# A minibinder for a Chitinophaga lipocalin-like protein

The target was a lipocalin-like domain-containing protein from Chitinophaga, possibly a single domain of it. Its binding site took in exposed strands and the loops around them.

Target sequence: MKILKIVFVLLMLTGVKVWAQQPTSIDARLQGTWHIRSVTATYSHMQTGALLQQKEITASDSIQLLSGSIFLRLEFAGNECTAKQAYSRQTWSCTSRDTGVLEFKQLLLGPAKAPNDPQQQQPLRWPYRFDQTGQLTSGPFTIGYMDASGKPVKVLYSCHYIKD

Starting binder, 89 residues: DELFDLLREMGFREEDIEEVRRYIEAKRNDFYIIRVYAKSGREYLDVSFNPDGTITVNYVVDGDLELIILAKDPEELLQLLREVYRQRQ

The predicted pose of the binder on its target:
Amino acid sequence: MKILKIVFVLLMLTGVKVWAQQPTSIDARLQGTWHIRSVTATYSHMQTGALLQQKEITASDSIQLLSGSIFLRLEFAGNECTAKQAYSRQTWSCTSRDTGVLEFKQLLLGPAKAPNDPQQQQPLRWPYRFDQTGQLTSGPFTIGYMDASGKPVKVLYSCHYIKD
Amino acid sequence: DELFDLLREMGFREEDIEEVRRYIEAKRNDFYIIRVYAKSGREYLDVSFNPDGTITVNYVVDGDLELIILAKDPEELLQLLREVYRQRQ
């Protein structure tokens, strides 16, 4: 009885073989859950490049108004990142491309079955860095929009995260 | 009409542009994302329709996010895309 159980366990383990490969690992400092603390934003004229304003945005509602694409919460687990945005929650497969850059891909087990499906999307590059205190910053990213007077504005922004 | 003609001039695939057109004309207010591929194979737009009626466009070239466009409606998106296209000429 006990010998038969050991044999079944060993058969299950041999069915899940451990390959002698060097898997691409992402930066170990990323592991865990992060929430957005603030966004640093530099506003300029889209046409001239002239500096208009710089500010730090801390309120969650104000961050979402800046861009719905901003990751408000990040959970890294191994080579996966679950990210919360203003209107969605998505899980990405992450690989390390260069120091301080991840490539984000939609997971292959998703609903992707057509050319416009996330499964066939090219990876999105995600730049990041850590400061001397271990805080995470992603970016910079660039936004274009029309201000209240109808003027095209460009915003260069970086997202600052604190670990839960 | 002018928005979709601009997308054609910028080199994007007709079938993807038509999907954007159909979504806009349906006047839906749920969250939805349409990817619009360039014929070149090097570029795409991720067009996100937000529940508040705004449109977010991620413009990606060779895997790099070159620009995020925030537009309150399709008319504003047209104006912003015209400026982007002009600057790249």

The binder laid its fourth strand along the target's Thr142 to Gly144, with its third helix against the target's Met46 and Met146 and its loops around the target's Tyr87. All structures and outcomes here were computed, and none was tested by experiment. Each variant was built on, and compared with, the template, meaning the best design up to that point. Swaps always refer to binder residues.

## The loops and first strand

The first variant combined Asn50 to Tyr, Asp52 to Ser and Glu83 to Gln, and its predicted hold on the target was looser. Asn50, on the second strand, had rested against the target's Tyr87, and Asp52, in the next loop, had hydrogen-bonded to it. Neither replacement kept a lasting contact. On the third helix, Gln83 retained the target's Met46 and Gln47 and added Pro152, so the losses at Tyr87 seemed the likelier cause.

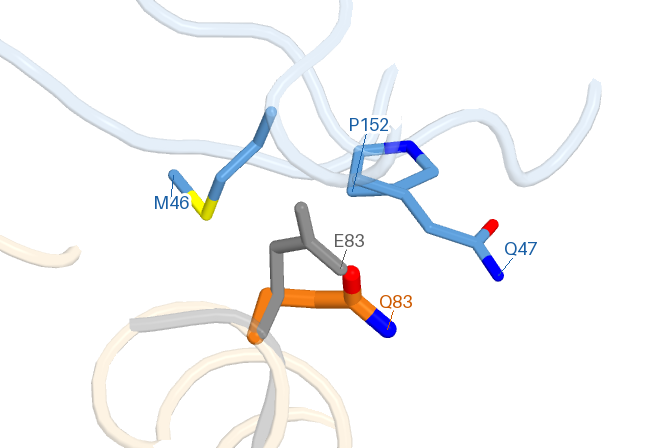
Glu83 to Gln near the target's Met46, Gln47 and Pro152, with the old binder overlaid on the new pose (old side chain gray, new orange, target residues blue). Throughout, dashed lines are the polar contacts of just the one model drawn; only those that persist from model to model count as bonds in the text.

With Arg13 to Phe, Ile34 to Met and Tyr37 to Leu, predicted binding increased. Loop residue Arg13 had made no persistent contact, whereas Phe13 lay against the target's Pro115 and Asn116, and aromatic rings often pair well with proline. On the first strand, Tyr37 had grazed the target's Gln120 and Gln121, while Leu37 met Lys113. Residue 34 stayed out of the interface. No swap could be credited alone, and all three entered the template.

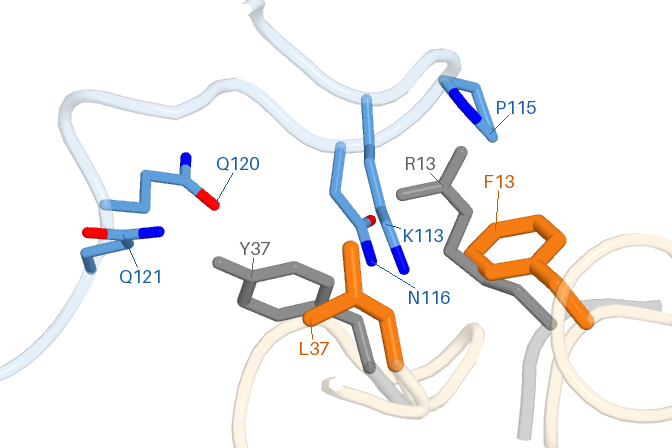
Tyr37 to Leu and Arg13 to Phe, with the target's Lys113, Pro115, Asn116, Gln120 and Gln121.

## The paired strand edge

After Arg42 to Leu, Ile68 to Leu and Gln87 to Phe, the binder ended up binding far worse in the prediction, with no reliable placement on the target. Ile68, on the fourth strand, had made backbone hydrogen bonds to the target's Thr142 and Gly144 while touching Ser69, Ile143 and Tyr157. Helix residue Gln87 had bonded to the backbone of the target's Met46, which a phenylalanine side chain cannot do. Loop residue Arg42 had only brushed the target's Gln122. The damage could not be assigned to one swap.

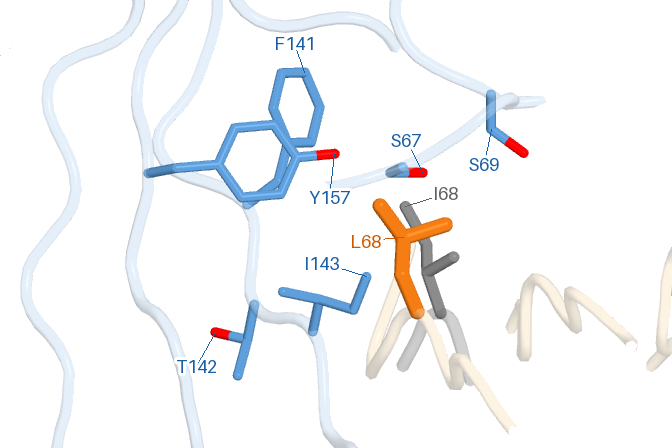
Ile68 to Leu, with the target's Ser67, Ser69, Phe141, Thr142, Ile143 and Tyr157.

Ile68 to His, made alone, moved modelled binding upward. Histidine gave up the target's Tyr157 but kept the backbone pairing and the packing against Ser69 and Ile143, and it added a hydrogen bond to Ser69. Elsewhere, the binder's Tyr44 gained a bond to the target's Pro123 backbone, and its Leu67 reached the target's Gly144. A ring that could both pack and satisfy a nearby hydroxyl probably suited this partly polar spot. His68 joined the template.

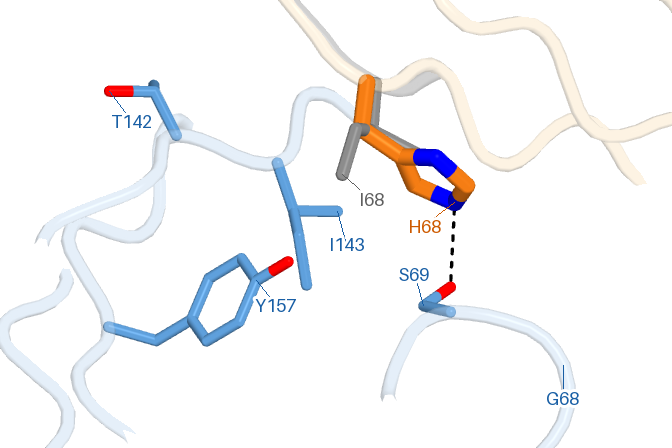
Ile68 to His, with the target's Gly68, Ser69, Thr142, Ile143 and Tyr157.

## The sheet and its turns

Leu37 to Pro with Asn50 to His gave a much looser predicted hold. Leu37, which by then lay against the target's Gln119, lost that contact, and His50 let go of the target's Tyr87, as did the binder's Phe31. Proline lacks a backbone NH and may have distorted the first strand, although the swap at 50 could also have been responsible.

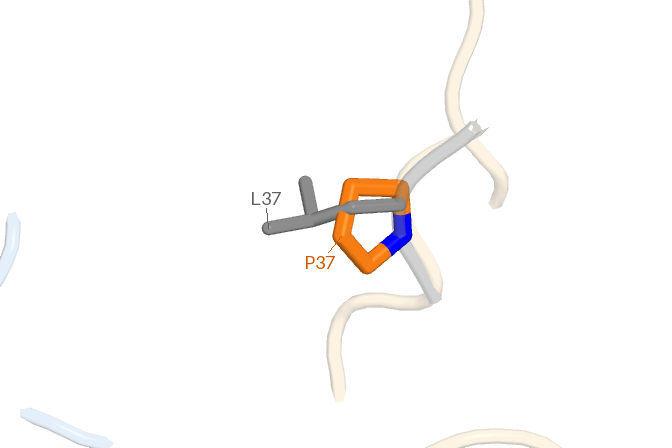
Leu37 to Pro, with the old binder overlaid on the new pose and no target residue near enough to draw.

Gly63 to Ala alone caused a large decrease in computed binding. Gly63, in the turn before the fourth strand, had formed a backbone hydrogen bond with the target's Arg125. Alanine scarcely reached that residue, and the binder shifted, losing its bonds to the target's Gln120 and Pro123 backbones. The turn probably needed either a backbone shape that glycine adopts easily or the room left by having no side chain.

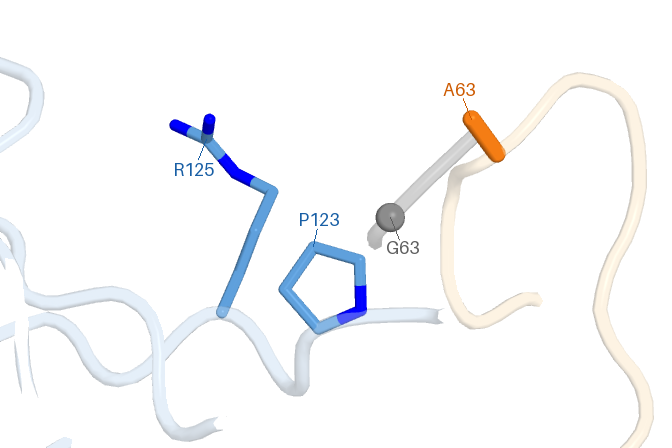
Gly63 to Ala, with the target's Pro123 and Arg125.

With Asp52 to Trp and Asp62 to Glu, the binder was predicted to bind far worse. Both loop positions lost their partners, the target's Tyr87 for Asp52 and its Arg125 for the backbone of Asp62. The binder moved, and new contacts, including a salt bridge from its Asp64 to the target's Arg97, did not compensate. The short aspartates may have fitted these turns better than longer side chains.

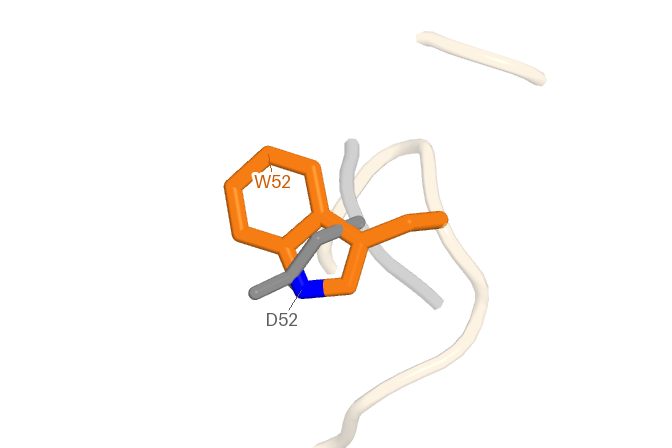
Asp52 to Trp, with the old binder overlaid on the new pose and no target residue within drawing range.

Ile33 to Val, His68 to Phe and Leu70 to Val sent modelled binding sharply downward and left the binder's position uncertain. Ile33, on the first strand, had only skimmed the target's Gln90, Leu109 and Ala112, while Leu70 had paired through its backbone with the target's Gly144. Phenylalanine kept a ring at 68 but could not hydrogen-bond to the target's Ser69, a plausible contributor that this variant did not isolate.

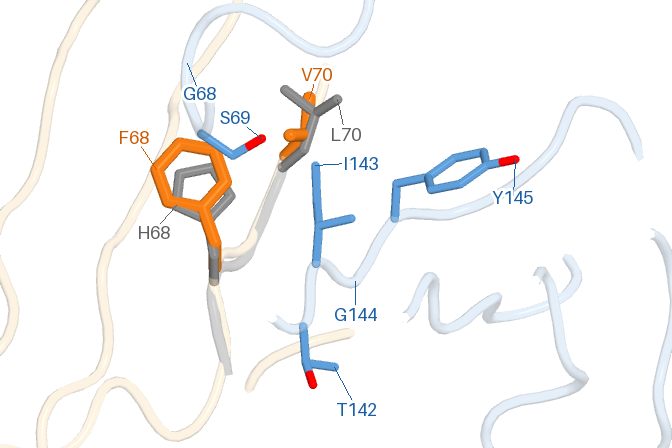
His68 to Phe and Leu70 to Val, with the target's Gly68, Ser69, Thr142, Ile143, Gly144 and Tyr145.

Arg35 to Glu, Glu43 to Lys and Asp52 to Glu greatly loosened the predicted hold, and no dependable complex emerged. Arg35, on the first strand, had hydrogen-bonded to the backbone of the target's Gln120 and Gln122. Glutamate cannot donate such bonds to carbonyls. Glu52 kept the charge of the aspartate that had bonded to the target's Tyr87, but changed its reach. Glu43, on the second strand, had been marginal, just touching the target's Gln122.

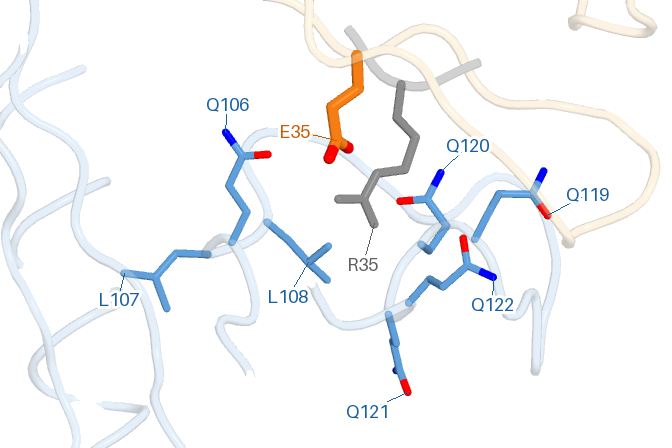
Arg35 to Glu, with the target's Gln106, Leu107, Leu108 and Gln119 through Gln122.

## The strands and third helix

For Asn50 to Phe, Thr56 to Ser and Glu76 to Tyr, computed binding showed a large decrease, again without a trustworthy placement. Asn50 had touched the target's Tyr87, and helix residue Glu76 its Met146. Thr56, on the third strand, had lain at the fringe of the target's Gly68 and Ser69. Every ring tried at 50 had accompanied a loss, suggesting limited room, though always alongside other swaps.

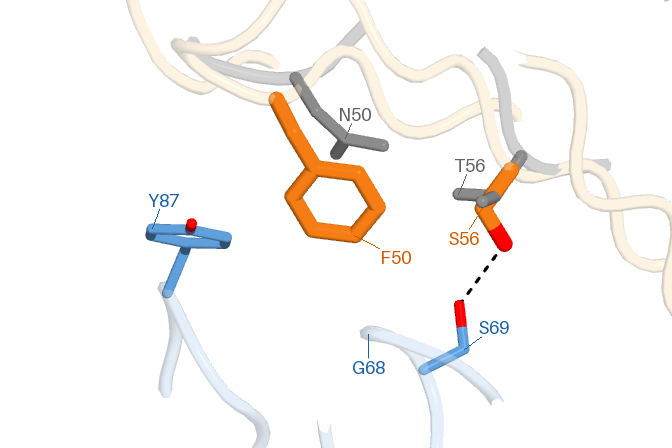
Asn50 to Phe and Thr56 to Ser, with the target's Gly68, Ser69 and Tyr87.

Ile33 to Phe, Ile69 to Leu and Glu76 to Asp left the binder binding worse in the model. Phe33 exchanged its predecessor's glancing contacts for packing against the target's Gln106. Leu69, on the fourth strand, still only grazed the target's Gly144, and Asp76 still met the target's Met146. These contacts did not explain the decline.

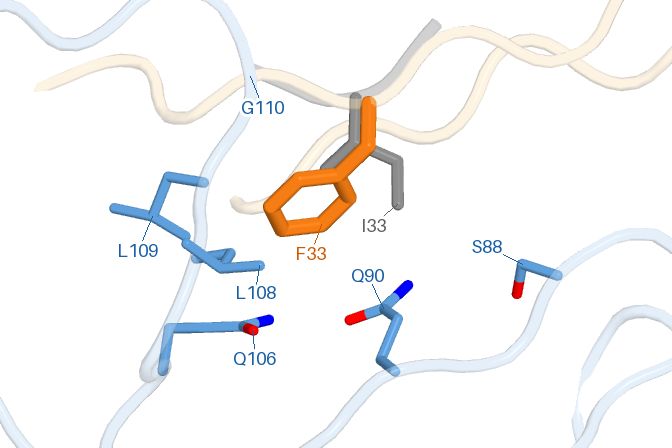
Ile33 to Phe, with the target's Ser88, Gln90, Gln106, Leu108, Leu109 and Gly110.

Asp16 to His with Leu67 to Ile moved predicted binding upward. On the second helix, His16 gave up the aspartate's salt bridge to the target's Lys113, while Ile67 covered the target's Thr142, Ile143 and Gly144 just as leucine had. The contacts offered no clear reason for the gain, although beta-branched isoleucine favors strands and may have steadied the paired edge. Both swaps passed into the template.

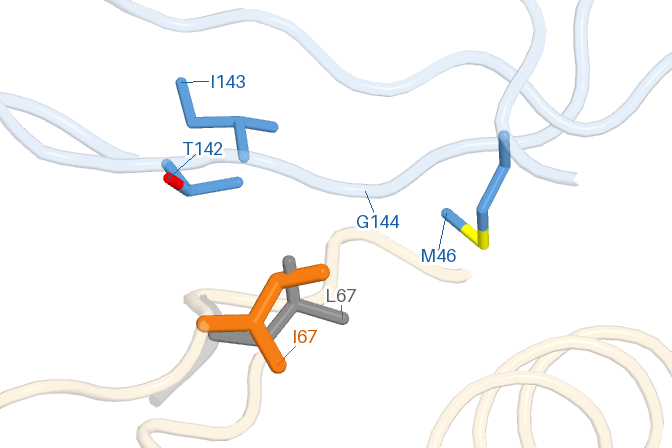
Leu67 to Ile, with the target's Met46, Thr142, Ile143 and Gly144.

After Met34 to Phe and Gln79 to Asn, the predicted hold was about as firm as before. Residue 34 remained clear of the target, and the shorter Asn79, on the third helix, kept little of the glutamine's contact with the target's Met146. The binder's Arg35 and Leu37 rearranged their contacts around the target's Pro118 to Gln122. The template was retained.

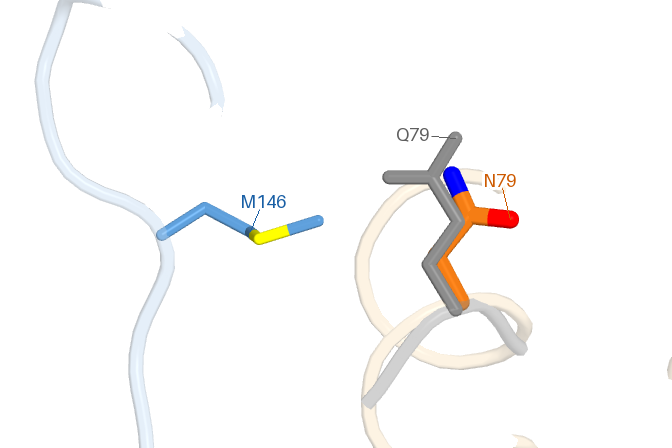
Gln79 to Asn, with the target's Met146.

## The rim of the interface

Gly41 to Ser, Tyr44 to Arg and Leu70 to Ala produced a large decrease in modelled binding. Tyr44, on the second strand, had packed against the target's Gln122 and bonded to its Pro123 backbone, whereas Arg44 bonded to the Gln122 backbone instead. Loop position 41 still only brushed the target's Gln122, and Ala70 kept its backbone pairing. The binder shifted, with its Tyr32 replacing Phe31 against the target's Tyr87 and Ser88. Tyr44 may have helped to fix the original orientation.

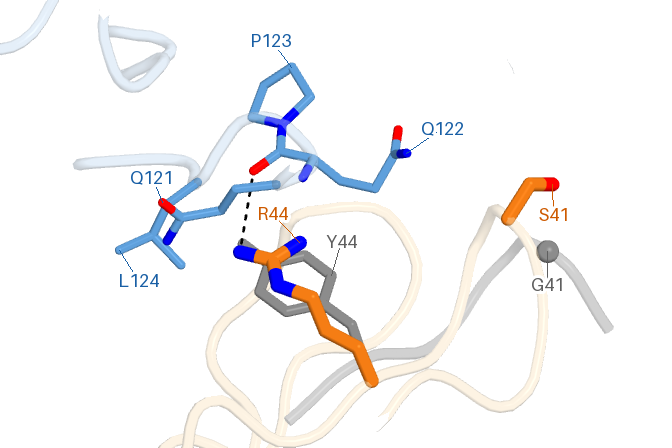
Tyr44 to Arg and Gly41 to Ser, with the target's Gln121, Gln122, Pro123 and Leu124.

With Glu19 to Ile, Pro51 to His and Ile69 to Glu, the binder was expected to bind far worse and could not be placed with confidence. Glu19, on the second helix, had no regular partner, and Ile69 had little contact, but loop residue Pro51 had leaned on the target's Tyr87. Losing the rigid proline, or putting a charge into the fourth strand, may have unsettled the fold.

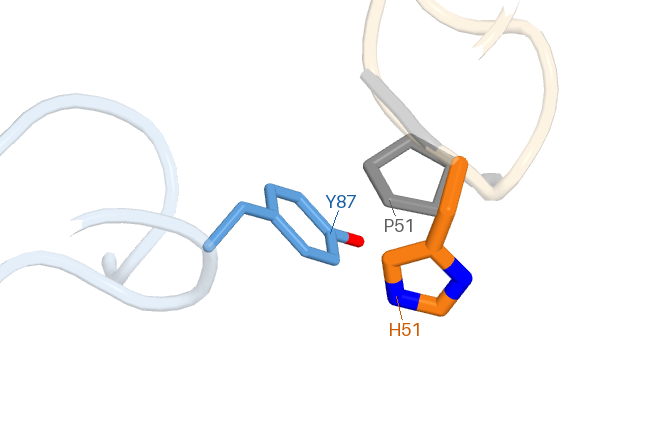
Pro51 to His near the target's Tyr87, with the variant overlaid on the earlier design's pose.

Met34 to Phe, Arg35 to Glu and Leu80 to Ala drove computed binding steeply downward, with no convincing arrangement of the complex. Phe34 had been tolerated earlier, which pointed to the other swaps. Glu35 again removed the arginine that had bonded to the target's Gln120 and Gln122 backbones. Ala80 cut short a helix side chain that had nestled among the target's Met46, Gly144, Tyr145 and Met146.

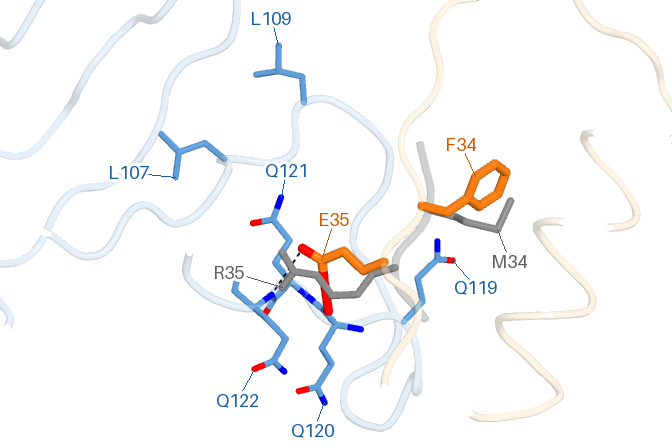
Arg35 to Glu and Met34 to Phe, with the target's Leu107, Leu109 and Gln119 through Gln122.

## What the target wants

The best design carried Arg13 to Phe, Asp16 to His, Ile34 to Met, Tyr37 to Leu, Leu67 to Ile and Ile68 to His. It was predicted to bind far better than the starting binder, through a confidently modelled interface.

Final binder: DELFDLLREMGFFEEHIEEVRRYIEAKRNDFYIMRVLAKSGREYLDVSFNPDGTITVNYVVDGDLEIHILAKDPEELLQLLREVYRQRQ

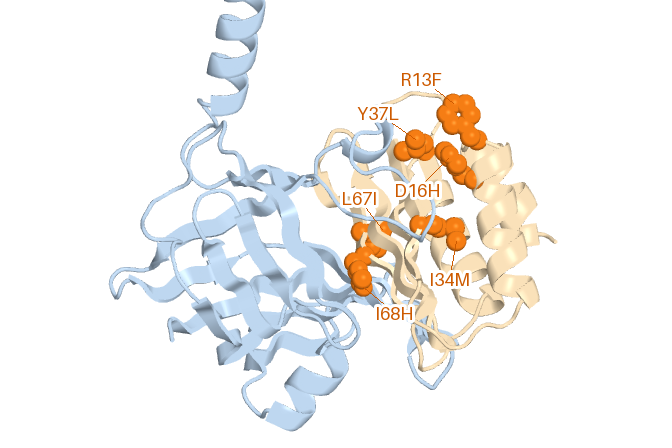
The whole final complex, with the target pale blue, the binder pale orange and side chains that differ from the start as orange spheres.

The predictions favored a binder strand paired with the target's Thr142 to Gly144, with hydrophobic residues at 65 and 67 and a histidine at 68 able to bond to the target's Ser69. They favored glycine at 63, beside an acidic Asp64, to meet the target's Arg125. Around this core, the best design used the binder's Arg35 and Tyr44 as hydrogen-bonding partners for the target's backbone from Gln120 to Pro123, and its Leu80 as a hydrophobic anchor between the target's Met46 and Met146. Its compact Asn50, Pro51 and Asp52, together with Phe31, enclosed the target's Tyr87.

The clearest thing to avoid was a side chain at 63, where even alanine sharply reduced predicted binding. On weaker evidence, drawn from combined swaps, the predictions also disfavored rings at 50, replacement of Asp52, an acid at 35, proline at 37, leucine or phenylalanine at 68, and smaller residues at 70 or 80.